Biochemist: The surface this nanobody covers is an aromatic-rich patch of loops, strands and a short helix on a CAP domain-containing protein from Chitinophagaceae.

The target is MKSFLLFFPLFLFIFPHTTVPNLNAEEPEPKPVNKKQLLQLVNQVRQKGCQCGDTYYPATTPLAWNAQLEQAALVHSNDMYANNYFSHASKDGSKAGKRIDRTGYSWKTYGENIAFGYRTEAEVVKGWVRSPGHCKNIMSKSFKEMGVARVGEYWTQVFATK

The starting nanobody is QVQLVESGGGSAQPGGSLRLSCAVSGSGYEIALAGWFRQAPGKQRELVARIASTGGYTNYADSVKGRFTISRDNGWNTVYLQSNSLKPEDSAVYYCNVAASPRGDPEPHQYWGQGTQVTVSS

In silico complex, binder last:
């Protein structure tokens, strides 16, 4: 009785793909961030207040983590990594608001921070806090939720509120 | 607002060295990363090396690993590319690139120099 079998993995033989392996990591390298640590670091800054350049931002409410905002961040970090650019605008021209829309999150307001080359969650948050424009996003009382993702050396932090 | 001026290009023999410099001027910006790109005739511009503004991270194209070194001075006034063991295929126009945000604005802008020619004899 042979009707099986199956052992065929089924190699459909993808060759039409013409993709070639790239030993230099042409593929994205998703690296899960430490969500608990990121929330703690960001919310410590928000709860104490922060001097962002020449402007003091008083203490505000803590952010909650949101998986849809994390997904928007992941898509953008992956796009920057795969295409070797550093910008809030994606290769297809979309900005963070449209990336958030694509996750199904209905935002009233949003913000985005990006960074390159930091090795740890503590380092990237410290770097954003030292930068007045990024610090302003972190301290904005308009946001209630955030998500962060890293691919390679690219970091994206997305803020929003419904 | 940010201006980049490359120097140090020129001709070299195979196996020789050149040190490229990129003078960075302007105020009111925060650098996120800097790099060197190159473009040979008929080819697309390609990354050669990049350096993050903090953390010491560097990245190199495979074709130059072990031969080229990117660095910068402490004030980010100059970004360097030390190009050793040069080969004819390293011949190209080399461009300095900086990604920097105006102070108070998290949007990074890309700034490019006008380029400096490197020619390695075949």
């Amino acid at each position: 009785m042979k009707s099986f079998l199956l052992f065929f993995p089924l190699f459909l033989f993808i060759f039409p793909h013409t993709t070639v392996p790239n030993l230099n990591a042409e593929e994205p390298e998703p690296k899960p961030v430490n969500k608990k640590q990121l929330l703690q670091l960001v919310n410590q800054v928000r709860q104490k207040g922060c001097q962002c350049g020449d402007t003091y931002y008083p203490a505000t409410t803590p952010l909650a983590w949101n998986a849809q905002l994390e997904q928007a961040a992941l898509v953008h970090s992956n796009d920057m990594y795969a295409n070797n650019y550093f910008s809030h605008a994606s290769k297809d021209g979309s900005k963070a608001g449209k990336r958030i829309d694509r996750t199904g999150y209905s935002w009233k307001t949003y913000g985005e921070n990006i960074a390159f080359g930091y090795r740890t969650e503590a380092e990237v948050v410290k770097g954003w806090v030292r930068s007045p424009g990024h610090c302003k996003n972190i301290m904005s009382k308009s946001f209630k939720e955030m998500g962060v993702a890293r691919v390679g050396e690219y970091w994206t932090q997305v803020f929003a509120t419904k | 607002q940010v201006q980049l001026v490359e120097s140090g290009g020129g001709s070299a023999q195979p196996g020789g060295s050149l040190r490229l410099s990129c003078a960075v001027s302007g105020s009111g910006y925060e650098i996120a990363l800097a790099g060197w790109f190159r473009q040979a005739p008929g080819k697309q511009r390609e990354l050669v090396a990049r350096i993050a503004s903090t953390g010491g991270y560097t990245n190199y194209a495979d074709s130059v690993k072990g031969r080229f070194t990117i660095s910068r001075d402490n004030g980010w006034n100059t970004v360097y590319l030390q190009s050793n063991s040069l080969k004819p295929e390293d011949s190209a126009v080399y461009y300095c690139n900086v990604a920097a945000s105006p102070r108070g604005d998290p949007e990074p802008h890309q700034y490019w120099g006008q380029g400096t020619q490197v020619t390695v004899s075949s």

With both chains numbered sequentially, not by an antibody scheme, how do they meet?

Structural biologist: The binder's CDR1 lies on target F86 and F116, CDR2 on F116 through Y118 plus E153 and Y154, and CDR3 on F86, H88, I114, G133 and H134. All structures and binding effects here are computed and would need experimental confirmation.

Biochemist: Is A32T+R50D+G55R likely to make the binder stickier?

Structural biologist: No, likely far less sticky, with no reliable pose to inspect. In CDR2, R50 rests on target F116 and hydrogen-bonds to Y154, which a short, negative aspartate probably cannot reproduce. But A32, on target F86, and G55, grazing target R119, change too.

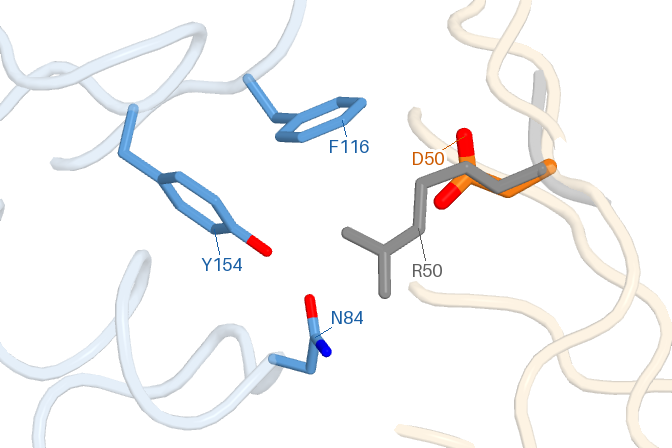
R50D on the earlier design's pose near target N84, F116 and Y154, with the old side chain gray, the new orange and target residues blue. Throughout, dashed lines are the polar contacts of just the one model drawn; only those that persist from model to model count as bonds in the text.

Biochemist: What's the binding outcome of T54I?

Structural biologist: A predicted reduction. Either side chain at this CDR2 position lies against target Y118. The pose shifts, but the contacts don't explain the loss.

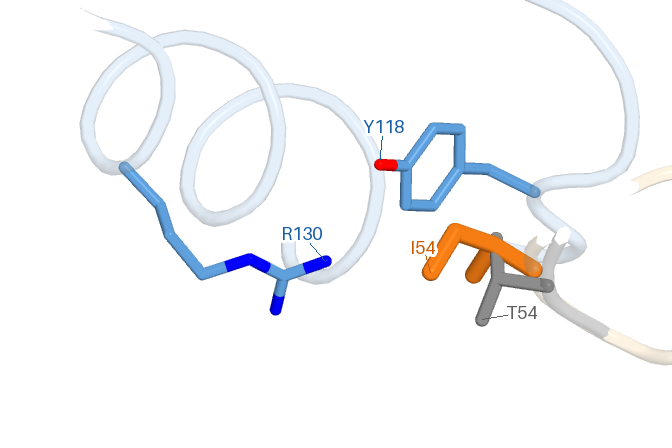
T54I near target Y118 and R130, with the old binder laid onto the new pose.

Biochemist: Does R50D+G55P+A99V+D105Q hold onto the target as well as the starting design?

Structural biologist: No, far less well in the prediction, and no dependable pose emerges. G55, A99 and D105 only brush the target, so losing R50 is the main suspect, though proline could also distort CDR2.

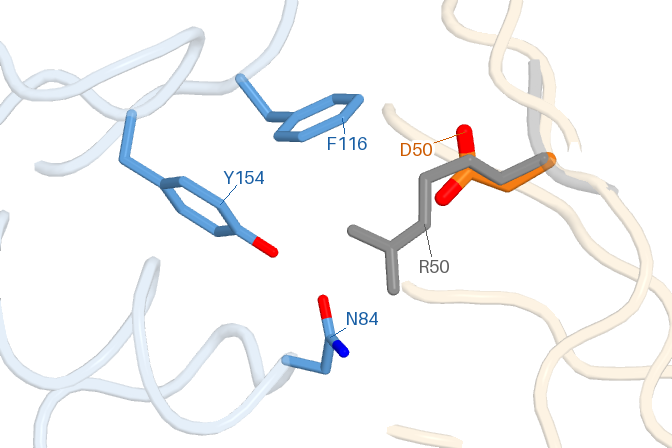
R50D on the earlier design's pose, near target N84, F116 and Y154.

Biochemist: Is L33M+P102A+P106N+Q110E worth pursuing for binding?

Structural biologist: Yes, it is predicted to bind better and becomes the best design so far. In CDR3, N106 keeps proline's contacts with target H88, G133 and H134, while its amide allows new hydrogen bonds to N113, H134 and the E112 backbone. E110 retains the bond to the target's F86 backbone and adds contact with Y85. M33 covers the same rings as leucine, and position 102 has no steady contact.

As the pose shifts, framework F37 meets target N84, and E30 loses its bond to target S131. No single substitution can take the credit.

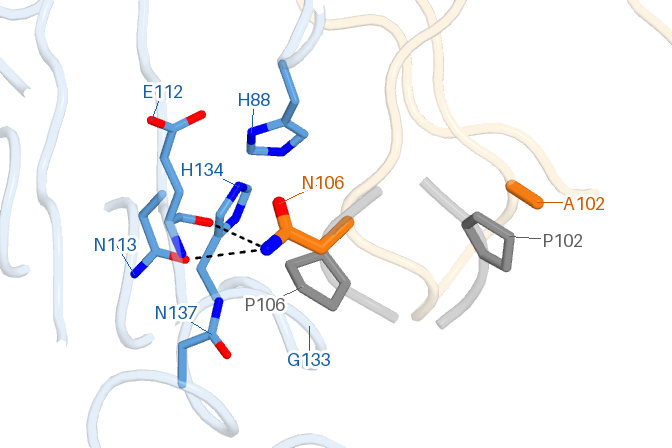
P106N and P102A, with target H88, E112, N113, G133, H134 and N137.

Biochemist: Does M33F weaken or strengthen the association?

Structural biologist: Neither, by the prediction, so M33 stays. Both side chains sit against target F86 and F116, suggesting that either hydrophobic shape serves.

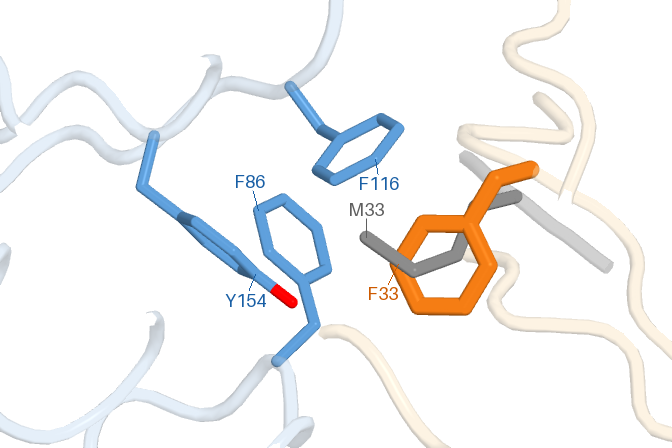
M33F beside target F86, F116 and Y154.

Biochemist: Is A32F+M33Y+R50F likely to make it stickier?

Structural biologist: No, likely much less sticky, without a trustworthy pose. Three rings may crowd target F86 and F116, and phenylalanine cannot make the hydrogen bonds R50 now has with target Y154 and the N84 backbone.

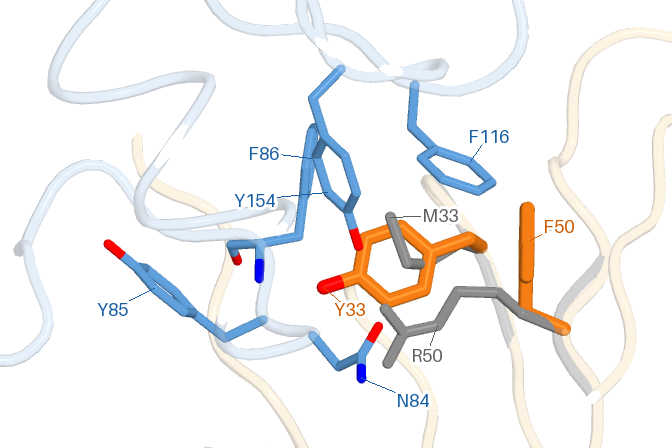
M33Y and R50F on the earlier design's pose, near target N84, Y85, F86, F116 and Y154.

Biochemist: What's the outcome of D105S?

Structural biologist: A predicted improvement, and we carry it forward. This CDR3 aspartate has no steady contact, and serine only grazes target G133. Removing a charge or altering the loop's preferred shape may help, but the contacts say little.

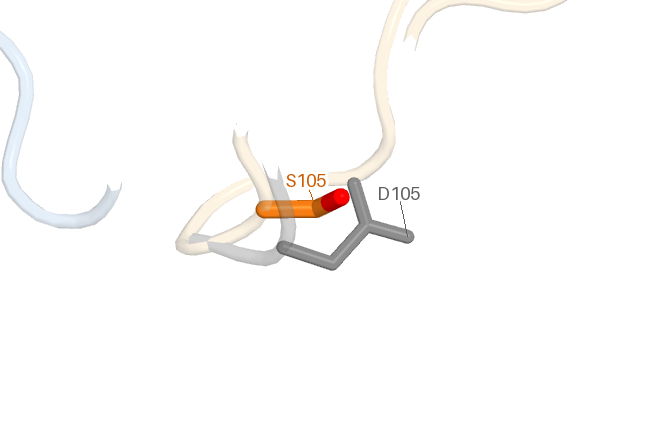
D105S, with no target residue close enough to draw.

Biochemist: Does A32V+M33F+G55N hold on as well?

Structural biologist: Yes, and even better in the model, making it the best design so far. V32 offers target F86 more hydrophobic surface than alanine, and F33 keeps both target rings. N55 bonds to the target's G117 backbone, replacing glycine's backbone bond to R119. R50 loses packing against target N84, and Y57 against F116 and G117. Since M33F alone was neutral, the gain plausibly involves the other substitutions.

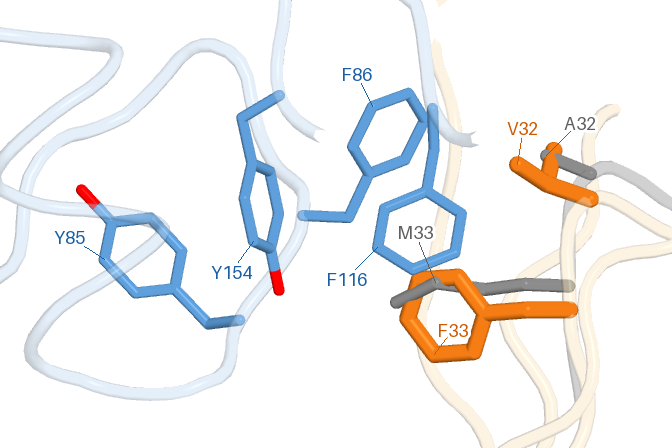
M33F and A32V beside target Y85, F86, F116 and Y154.

Biochemist: Is Y57K worth pursuing?

Structural biologist: Not for binding, which is predicted to be about unchanged, so Y57 stays. Lysine keeps this CDR2 position against target E153 and adds a salt bridge, while T54 gains a bond to the target's G117 backbone. The charge pair may barely repay the cost of shedding water.

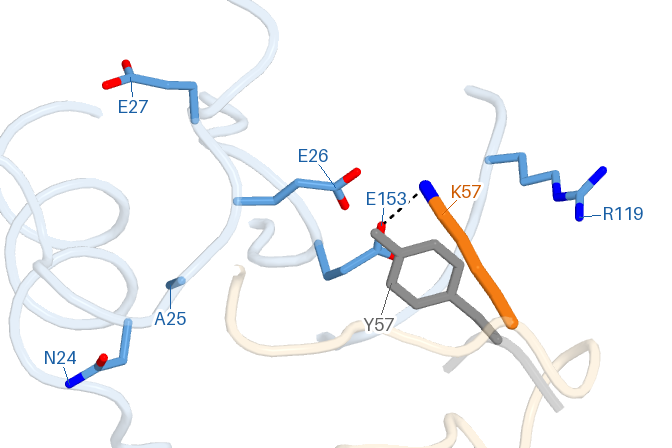
Y57K with target N24, A25, E26, E27, R119 and E153.

Biochemist: Does Y57F+P108Y+E110D weaken or strengthen the association?

Structural biologist: It weakens it greatly in the prediction, and the pose shifts. F57 trades target E153 for R119. The shorter D110 still touches target Y85 but misses the F86 backbone. Y108 adds contact with target H88 and a bond to H134, and R50 gains a bond to target N84, yet N106 stops packing on target G133 and H134. The bulky tyrosine may displace its neighbor.

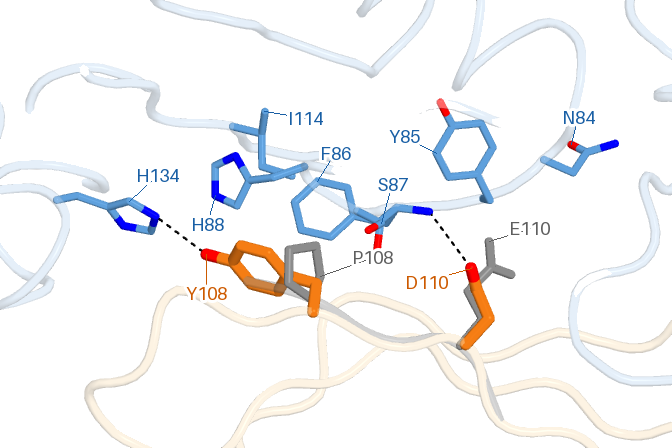
P108Y and E110D near target F86, H88, I114 and H134, with the old binder laid onto the new pose.

Biochemist: Is P108V likely to make it stickier?

Structural biologist: No, likely less sticky, despite some contacts gained elsewhere. Proline spans target F86 and I114, whereas valine touches F86 and S87. I infer that proline's compact ring fits this hydrophobic spot and steadies CDR3.

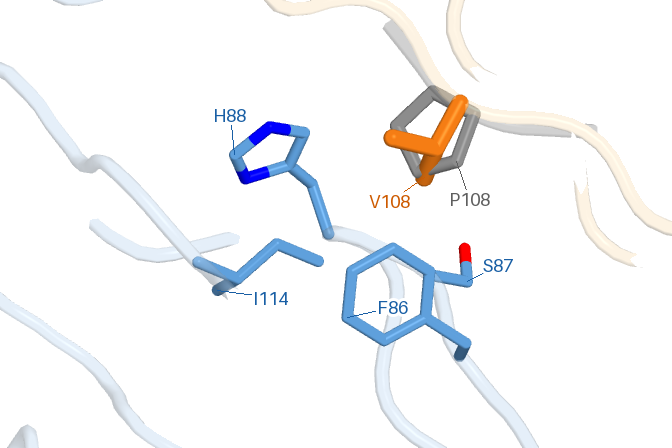
P108V beside target F86, S87, H88 and I114.

Biochemist: What's the outcome of V32F+F33V+R50L?

Structural biologist: A large predicted reduction. F32 reaches target H134 as well as F86, and V33 still touches both target rings. L50 keeps target F116 but cannot bond to N84 or Y154. Those lost bonds are a plausible cause, and gains at Y57 and N106 don't compensate.

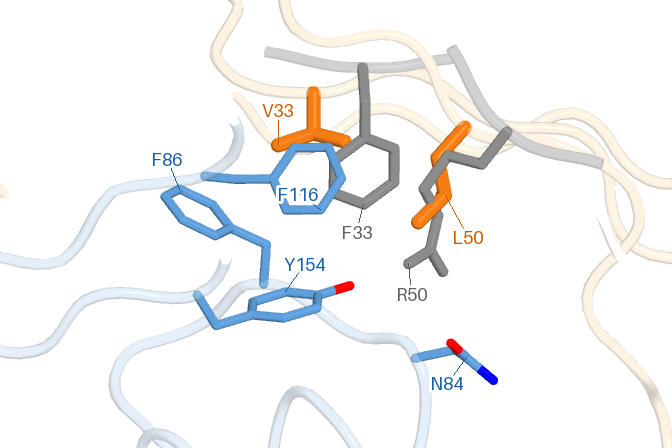
R50L and F33V near target N84, F86, F116 and Y154.

Biochemist: Does V32Y+T58L+N106Q hold on as well?

Structural biologist: No, it is expected to hold far less well. Y32 still meets target F86, position 58 has no steady contact, and Q106 keeps asparagine's contacts while adding a bond to target N137. The larger side chains might fit poorly, but the contacts don't reveal the cause.

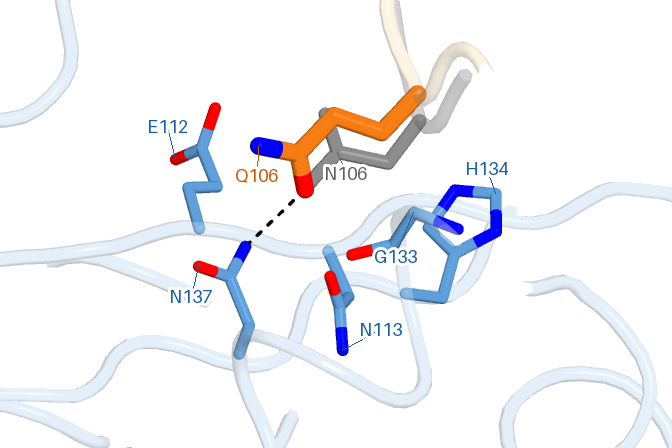
N106Q near target G133, H134 and N137, with the old binder laid onto the new pose.

Biochemist: Is T54I worth pursuing on the best design so far?

Structural biologist: Yes, here it is predicted to bind better, and we keep it. Isoleucine covers target G117 as well as Y118. V32 gains target F116, and Y57 moves from target E153 to R119. The same substitution hurt the starting design, so its value apparently depends on the surrounding residues and pose.

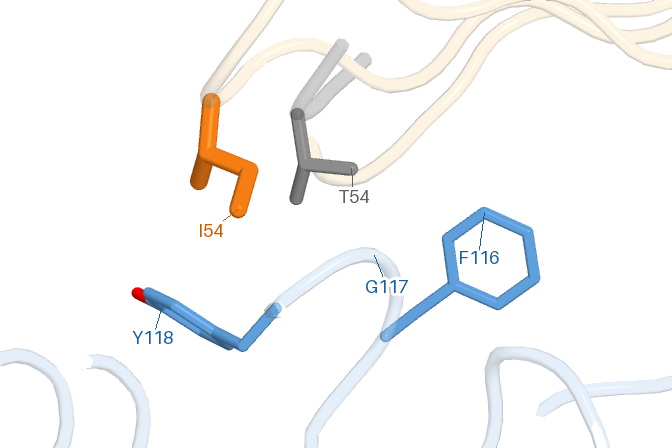
T54I beside target F116, G117 and Y118.

Biochemist: Does R50Q+T58N+P108A weaken or strengthen the association?

Structural biologist: It weakens it sharply in the model. Q50 only skims target F116 and Y154, without arginine's hydrogen bonds, and A108 keeps target F86 but loses I114. Position 58 still has no steady contact. The pose shifts, bringing some new contacts but separating I54 from target G117 and breaking G104's backbone bond to target G133. Shortening two well-placed side chains probably loosens the fit.

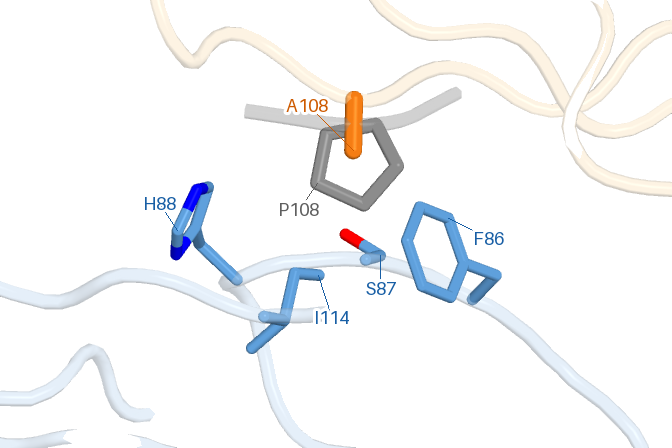
P108A near target F86, S87, H88 and I114, with the old binder laid onto the new pose.

Biochemist: Is R50Y+G104W+E110L likely to make it stickier?

Structural biologist: No, likely far less sticky, and no convincing pose forms. All three original residues make hydrogen bonds: R50 to target N84 and Y154, G104 to target G133, and E110 to target F86. Leucine has no polar tip, and tryptophan may not suit a loop shape that glycine allows.

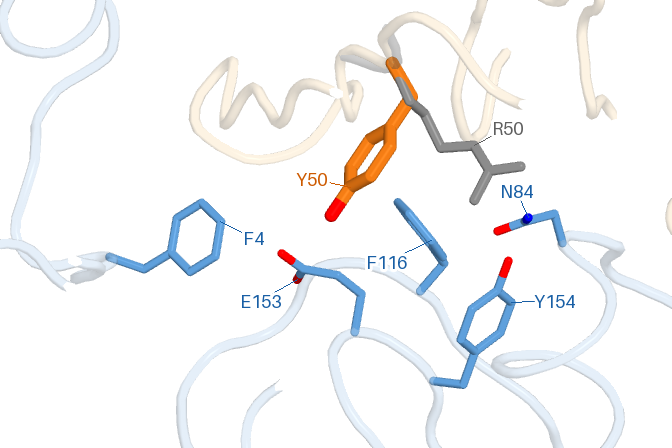
R50Y on the earlier design's pose, near target N84, F116, E153 and Y154.

Biochemist: What's the outcome of F33L+N106P+E110Q?

Structural biologist: A large predicted reduction from restoring these starting residues. L33 keeps target F116 but loses F86, and Q110 keeps its bond to the target's F86 backbone but loses Y85. P106 has the same contacts as N106, whose extra hydrogen bonds have not persisted. V32 also leaves target F116, and R50 loses its bond to target N84. Several small losses may add up.

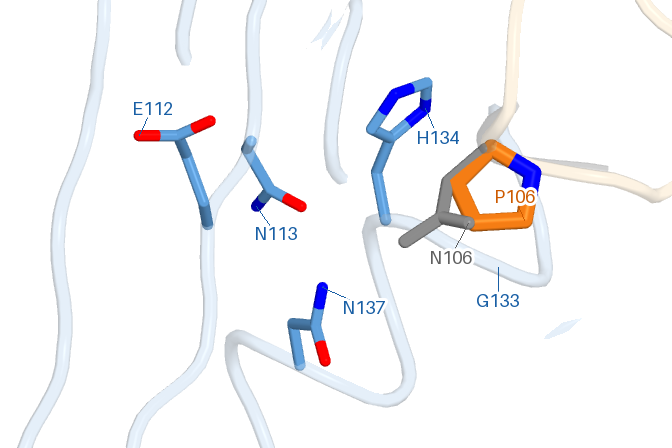
N106P with target E112, N113, G133, H134 and N137.

Biochemist: Does V32A+Y57T+T58S+E107G hold on as well?

Structural biologist: No, it is predicted to hold far less well. A32 keeps target F86 but loses F116, and T57 no longer reaches target R119. Positions 58 and 107 have little contact either way. R50 and G104 lose their bonds to target N84 and G133, and N106 leaves target H134. Smaller side chains and an extra glycine may leave the loops less supported.

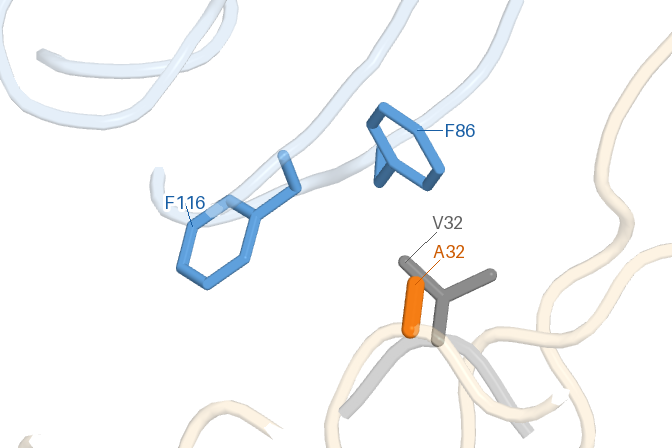
V32A beside target F86 and F116.

Biochemist: Which design comes out best overall?

Structural biologist: The one carrying A32V+L33F+T54I+G55N+P102A+D105S+P106N+Q110E, with a confidently modelled interface and far better predicted binding than the start.

Its sequence is QVQLVESGGGSAQPGGSLRLSCAVSGSGYEIVFAGWFRQAPGKQRELVARIASINGYTNYADSVKGRFTISRDNGWNTVYLQSNSLKPEDSAVYYCNVAASARGSNEPHEYWGQGTQVTVSS

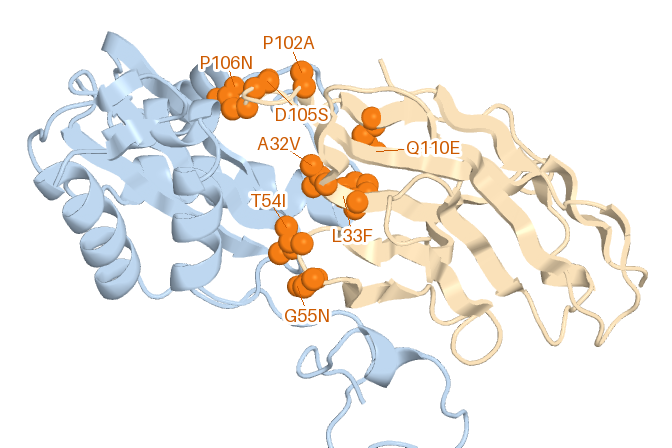
The final complex, with the target pale blue, the binder pale orange and side chains that differ from the start as orange spheres.

Biochemist: What does this target want from a binder?

Structural biologist: The predictions favor hydrophobic cover over target F86 and F116, with valine at binder position 32 and phenylalanine or methionine at 33. They favor the long, hydrogen-bonding R50, which crosses target F116 and reaches N84 and Y154. Every design replacing it fares far worse, although none replaces it alone. Nearby, I54 suits target G117 and Y118 in the later background, N55 bonds to the target's G117 backbone, and 57 accepts tyrosine or lysine.

In CDR3, they favor serine over aspartate at 105 and proline at 108, against target F86 and I114. Evidence from combined substitutions also supports G104 and N106 against the target's G133 and H134 helix, and E110 reaching target Y85 and the F86 backbone. They argue against replacing R50 or P108, putting aromatic rings at 32, or trimming several contact residues together. An added salt bridge or hydrogen bond does not by itself mean better predicted binding.